# Minibinder variants against the penicillinase repressor

Target, the penicillinase repressor from Bacillota: MKYKKLTQSQLHIMKILWNEKKPMIASDFVQLDSSLNLNSVQSALRSLLKKNYIEVSDIVYSGKVLTRSYIPVVSSEDYASENINGVVKDLLSSNILFQYVESENDIEVIERLQKKLEERKKALERKS

Starting binder, 63 residues: SFEKAIKSARKVLSKKDATMSELITQYFNLLDYLDKDLSKEERVELFFAFVEIKQALEEIAAQ

Predicted starting complex, target first:
Amino acid sequence: MKYKKLTQSQLHIMKILWNEKKPMIASDFVQLDSSLNLNSVQSALRSLLKKNYIEVSDIVYSGKVLTRSYIPVVSSEDYASENINGVVKDLLSSNILFQYVESENDIEVIERLQKKLEERKKALERKS
Amino acid sequence: SFEKAIKSARKVLSKKDATMSELITQYFNLLDYLDKDLSKEERVELFFAFVEIKQALEEIAAQ
């Protein structure tokens, strides 16, 4: 893998950086998402620096205190391109899909899923 | 179309009471676009839609 794997919380921080498209300080993340706290954001940013996903852009004022601003080094396009097949495979390889099928009592739902799987199989056969 | 498929997935993801059936339906609808010629921006949108569907399914499964 070209880049070290991100945790769910680290990916969440990267998503905010990629969407905002400007240098950000730690408090900016908390202002955008009230479910985040400053200590967790600082910890994620430190880890992302170590993994070379972000870099310090500048030292700026937050009120009267100087703090680091950050920018992404890894683009969302590159990360998505490397990881999209993995996330799709994780869903297919997990027991979640099988547990759902075993518990689903509505035959029309099951028939709809069967049709989608057959369409996908035929699409793969045409490419080979 | 991809725009319609993403809009549909986002609508389901925004619900507090989305069911496994709704989420899995969106997963399979989006699978059609994995091998389509999408723009880089559209591919990022597709990626995060899969991530969010996975997270929502894991949350339901943990209940």

The site is largely helical. Binder helix 2 lies against target Val88, Leu92, Tyr100 and Leu113, near the basic Lys116 and Arg120. Binder helix 3 meets target Leu11, Lys15, Trp18 and residues between Ser76 and Ile96. All structures and binding effects described here are computed predictions, not measurements.

1. L46F enlarges a helix 3 leucine that rests on target Ile84. The variant is predicted to bind far worse than the starting design. Its placement on the target is uncertain, so crowding by the rigid ring is only a possible cause.

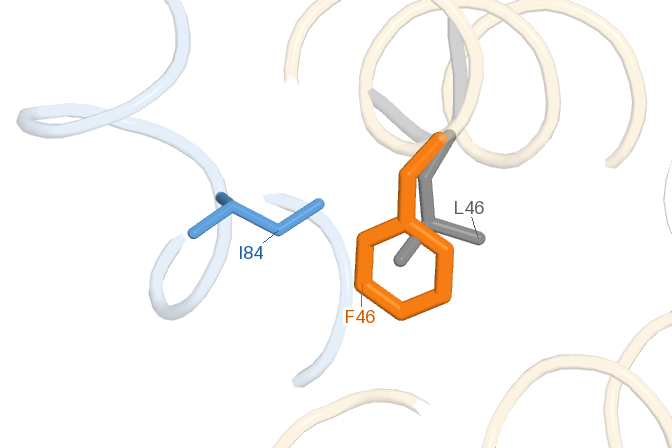
L46F beside target Ile84, with the old side chain gray, the new one orange and target residues blue. The close-ups each come from a single predicted structure, whose polar contacts are dashed; the text goes by what most predictions agree on, which may be fewer bonds.

2. I24M+F47W+F50M+E52L alters both contacting helices. Binder Ile24 touches target Leu97 and Tyr100, Phe47 and Phe50 share target Ile84, and Glu52 forms a salt bridge with target Lys15. Predicted binding is much worse, and no reliable complex emerges. Disturbed aromatic packing may contribute, but no single replacement can be blamed.

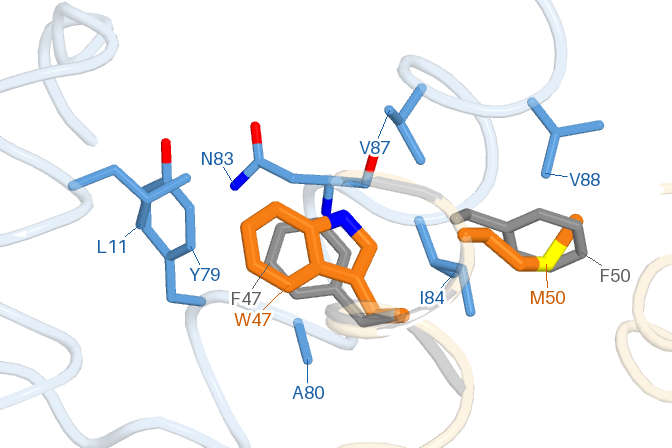
F47W+F50M laid onto the earlier pose, near target Tyr79, Ile84 and Val88.

3. K54M removes the charge from a helix 3 lysine lying against target Asp90 and Leu91. This is predicted to bind worse than the starting design. Methionine keeps the same neighbours, so the contacts do not explain the loss.

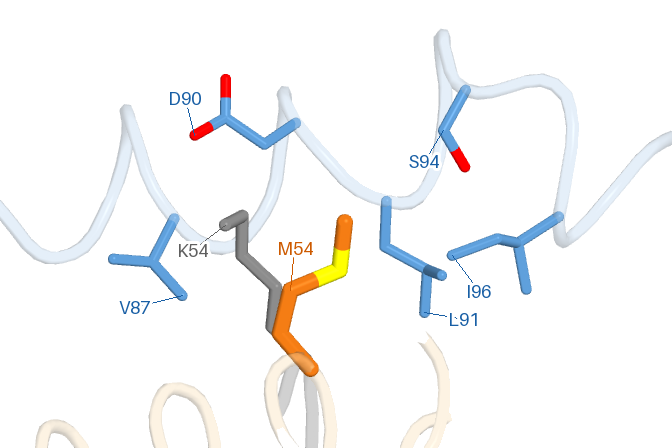
K54M with target Asp90 and Leu91.

4. V44M lengthens a helix 3 side chain that touches target Ser76 and Glu77. Binding is predicted to be far worse. Met44 retains only target Ser76, although binder Met20 gains contact with target Ile96 and binder Glu58 hydrogen-bonds to target Gln8. Compact valine probably fits this spot better than a long, flexible chain.

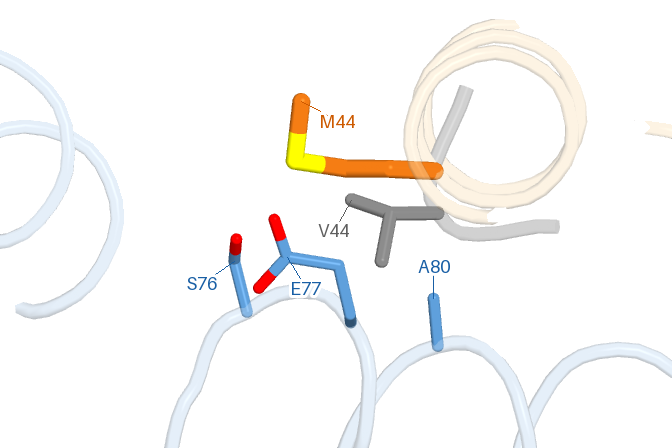
V44M with target Ser76, Glu77 and Ala80.

5. Q55Y puts an aromatic ring where a helix 3 glutamine meets target Gln8. Predicted binding is about the same, and the replacement is not kept. Tyrosine also lies against Gln8, apparently gaining nothing from its larger surface.

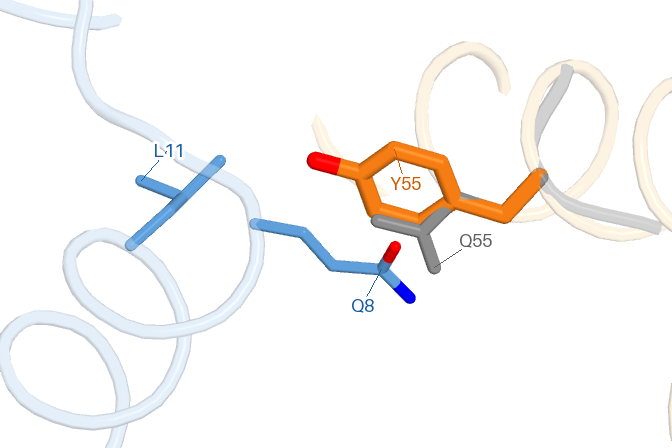
Q55Y with target Gln8 and Leu11.

6. F48L shrinks the helix 3 residue that spans target Leu11, Lys15 and Trp18. The variant is predicted to bind much worse. Leu48 reaches only Lys15, and new contacts from binder Met20 and Phe28 do not compensate. The broad ring seems necessary to cover this patch.

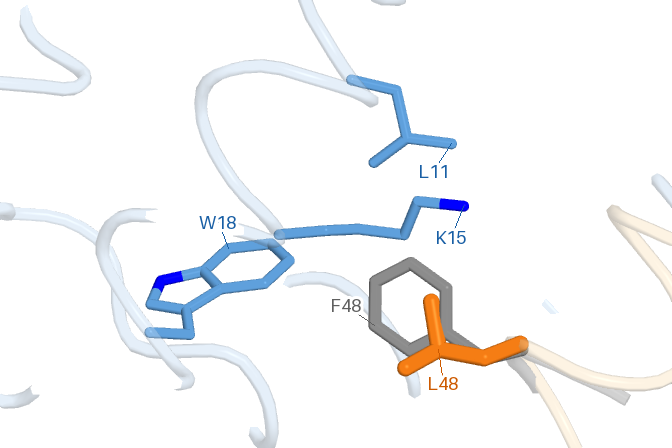
F48L with target Leu11, Lys15 and Trp18.

7. F28L+D35S+F47W+V51G spreads across the interface. Binder Phe28 touches target Leu113, Lys116 and Leu117, and the loop residue Asp35 pairs with target Arg120 and Lys127. Binder Phe47 and Val51 both meet target Val87. Far worse binding is predicted, without a dependable pose. Lost packing, lost charge pairing and a helix-weakening glycine are all plausible causes.

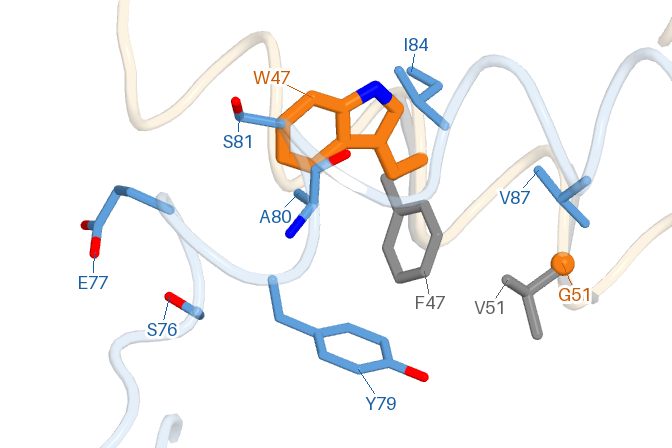
F47W+V51G laid onto the earlier pose, near target Ala80, Ile84 and Val87.

8. M20L+V44Y+F47Y+F50V replaces binder Met20 on target Tyr100, Val44 on target Ser76 and Glu77, and the phenylalanines around target Ile84. This combination is predicted to bind far worse. Its contacts cannot be assigned with confidence, though redistributing bulk along helix 3 may spoil the fit.

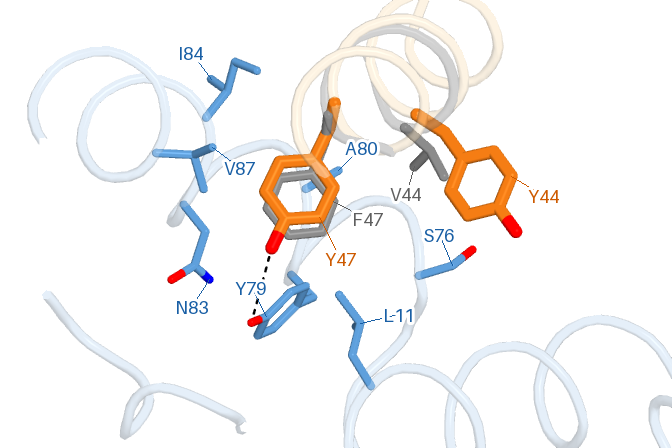
F47Y+V44Y with target Ser76, Tyr79 and Ile84.

9. M20L+S21M+L46K+F50Y changes binder Met20 and Ser21, which touch target Tyr100, and Leu46 and Phe50, which touch target Ile84. The prediction is much worse binding, with no clear docking arrangement. A charge and a hydroxyl near nonpolar Ile84 could be costly, but their effects are not isolated.

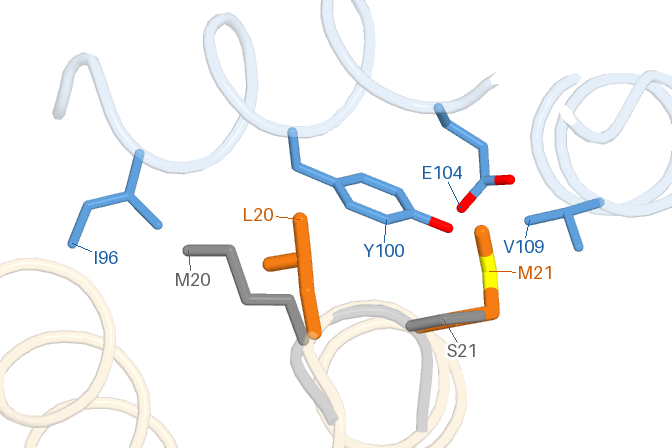
S21M+M20L laid onto the earlier pose, near target Tyr100 and Glu104.

10. M20K+I24F+F50L+V51I replaces binder Met20 and Ile24 beside target Tyr100, Phe50 on target Ile84 and Val88, and Val51 on target Leu11 and Val87. It is predicted to bind far worse. The modelled complex is too uncertain to reveal which change in shape or charge matters.

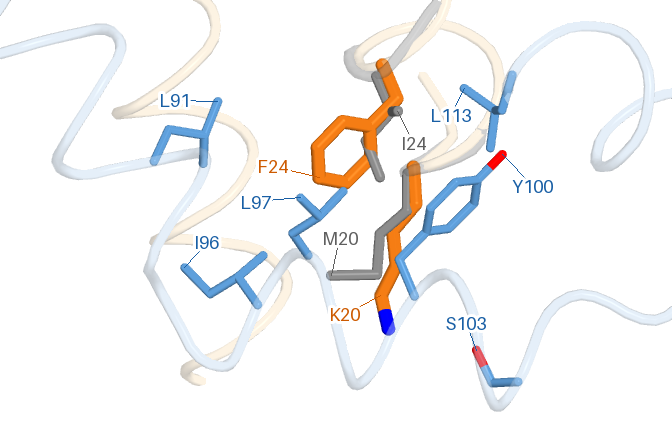
I24F+M20K with target Ile96, Leu97 and Tyr100.

11. L34D puts an acid at the end of helix 2, where leucine touches target Ile84 and Val88. Predicted binding worsens sharply. Asp34 trades those contacts for a salt bridge with target Arg120, and binder Glu58 gains a hydrogen bond to target Gln8. These polar links probably cannot repay the cost of a carboxylate beside a hydrophobic patch.

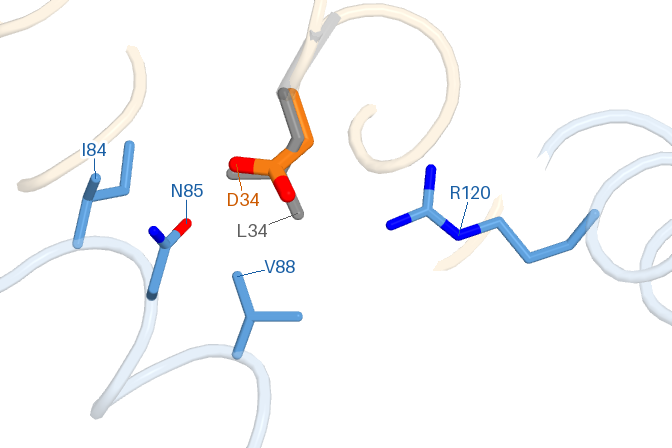
L34D with target Ile84, Val88 and Arg120.

12. V51L adds a carbon to the helix 3 residue between target Leu11 and Val87. The result is predicted to bind far worse. Despite its size, Leu51 keeps Val87 and loses Leu11, suggesting that shape matters more here than added hydrophobic surface.

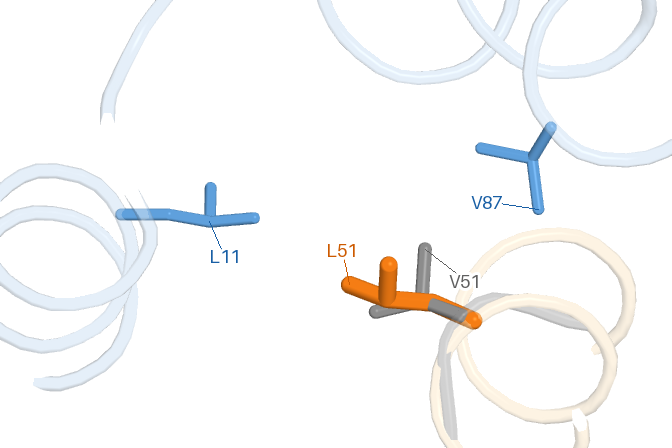
V51L with target Leu11 and Val87.

13. I24L+V44I+F47R+E52Y changes binder Ile24 on target Leu97 and Tyr100, Val44 on target Ser76 and Glu77, Phe47 among target Tyr79, Ala80, Asn83, Ile84 and Val87, and Glu52 opposite target Lys15. Much worse binding is predicted, and the pose is unresolved. Arginine in a largely nonpolar pocket is a likely problem, though it is not tested alone.

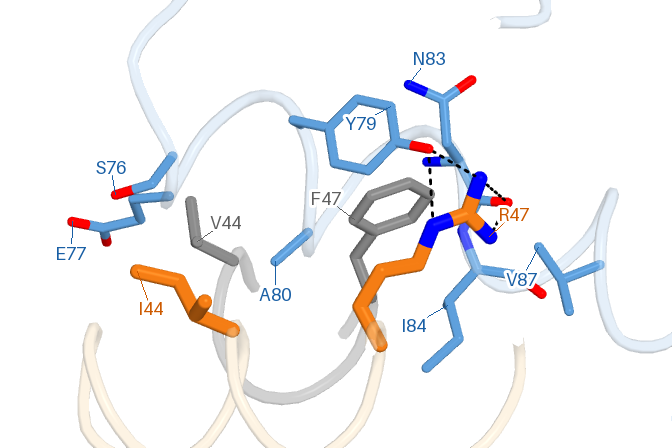
F47R+V44I with target Glu77, Tyr79 and Ile84.

14. L31M replaces a helix 2 leucine resting on target Val88. The variant is predicted to bind worse than the starting design, still the best design so far. Met31 only grazes Val88, so branched leucine probably fills this space more snugly.

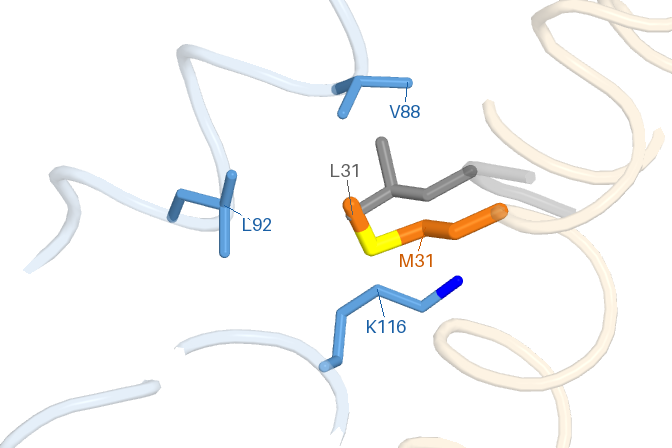
L31M with target Val88, Leu92 and Lys116.

15. S21R puts a long, basic side chain on helix 2, where serine touches target Tyr100. It is predicted to bind better and becomes the best design so far. Arg21 keeps Tyr100, reaches target Val109 and forms a salt bridge with Glu104 in a target loop. The gain likely comes from adding a charge pair while preserving the existing packing.

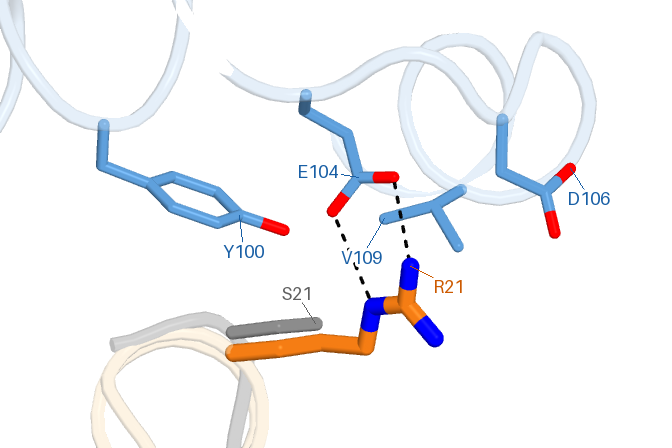
S21R with target Tyr100, Glu104 and Val109.

16. I24V+Y27F+N29D+L34V alters helix 2 of the Arg21 design. Binder Ile24 touches target Leu97 and Tyr100, while Tyr27 lies on target Val88, Leu91 and Leu92 and hydrogen-bonds to the Val88 backbone. Binder Asn29 grazes target Lys116, and Leu34 meets target Ile84 and Val88. Better binding is predicted, and all four replacements are carried forward. Val24 adds target Leu113, Phe27 keeps the packing without the hydrogen bond, and Asp29 forms salt bridges with target Arg112 and Lys116. Val34 makes only light contact, and binder Glu41 comes near the like-charged target Glu77. The new packing and charge pairs may outweigh these costs, but the credit cannot be divided.

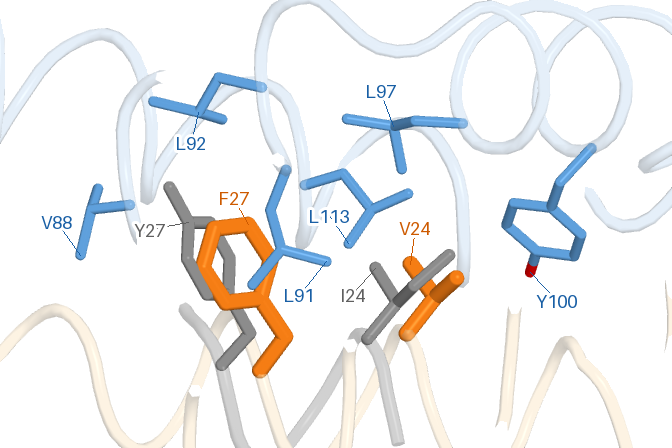
Y27F+I24V with target Val88, Leu92, Tyr100 and Leu113.

17. D29N+D32P+E52D+Q55N changes polar contacts. Binder Asp29 pairs with target Arg112 and Lys116, Asp32 with target Lys116, and Glu52 with target Lys15, while Gln55 touches target Gln8. Predicted binding roughly matches the best design so far, which is retained. Those salt bridges disappear and binder Leu57 leaves target Ile96. Asn55 keeps Gln8, and binder Leu31 and Asp35 gain packing with target Arg120 and Lys127, respectively. The bridges may contribute little, or their loss may be offset by this packing and by removing Asp32 from beside the acidic target Glu119.

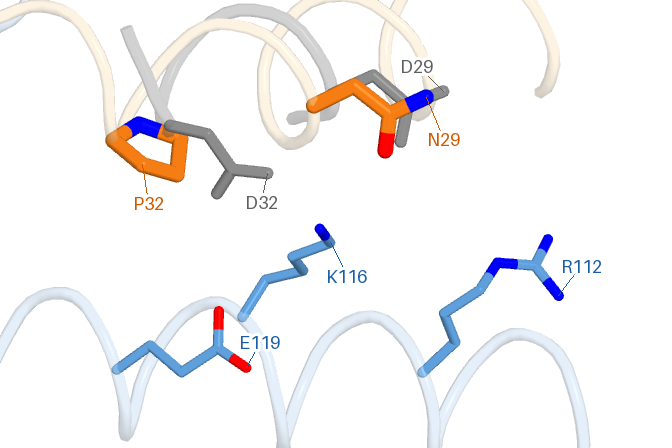
D32P+D29N with target Arg112, Lys116 and Glu119.

18. K15R replaces the binder's own Lys15, a loop residue with no lasting target contact. The variant is predicted to bind about equally well and is not kept. Arg15 also makes no steady contact, which probably explains the neutral result, although binder Arg21 shows contact with target Val109 again.

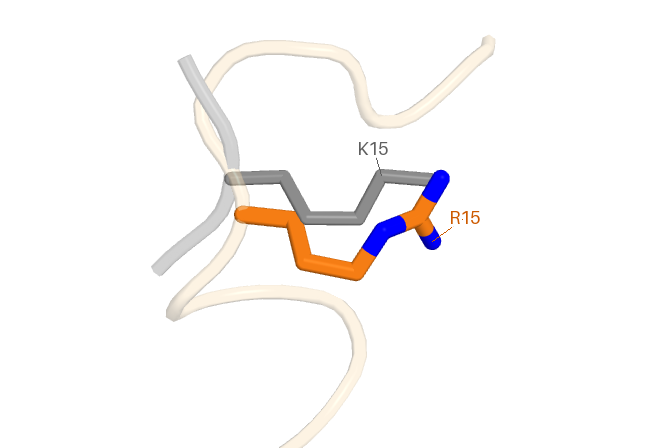
K15R in a binder loop, with no target residue close enough to draw.

19. K54Y puts a ring in place of the helix 3 lysine against target Asp90 and Leu91. Predicted binding is essentially unchanged, so lysine stays. Tyr54 keeps the same neighbours, while binder Leu57 picks up target Leu91 and Arg21 touches target Val109. Positive charge therefore seems dispensable here, and the ring may supply packing that methionine does not.

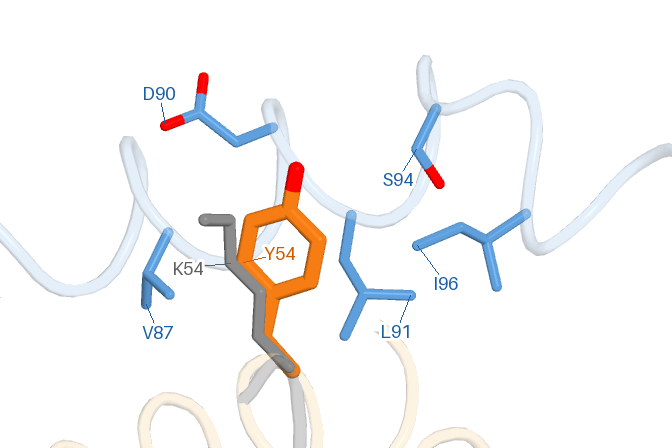
K54Y with target Asp90, Leu91 and Ile96.

The best design overall carries S21R+I24V+Y27F+N29D+L34V and is predicted to bind far better than the start, with a confidently modelled interface.

Final binder: SFEKAIKSARKVLSKKDATMRELVTQFFDLLDYVDKDLSKEERVELFFAFVEIKQALEEIAAQ

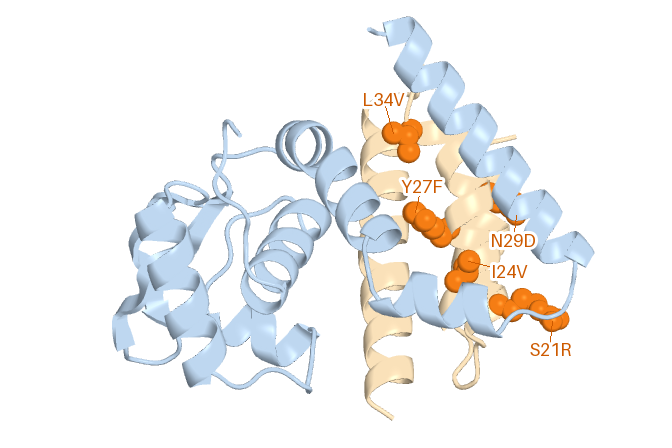
The final complex, with the target pale blue, the binder pale orange and side chains that differ from the start as orange spheres.

The predictions favor a closely fitted hydrophobic face. On binder helix 3, this means phenylalanine at 48 against target Leu11, Lys15 and Trp18, compact valines at 44 and 51, and leucine at 46 on target Ile84. Binder Phe47 and Phe50 cover target Ile84 and Val87 and appear worth keeping, although they are replaced only in combinations. On helix 2, Phe27 and Leu31 cover target Val88, while Val24 and Phe28 meet target Leu97 and Leu113.

At the edge, the predictions favor arginine at binder position 21, within reach of target Glu104. Acids facing target Arg112 and Lys116 suit the local charge, but their benefit is less certain. Binder positions 54 and 55 accept tyrosine without gain. The changes to avoid, by these predictions, are extra bulk at 44, 46 or 51, a smaller residue at 48, methionine at 31 or 54, and an acid at 34 that gives up hydrophobic contact for a salt bridge.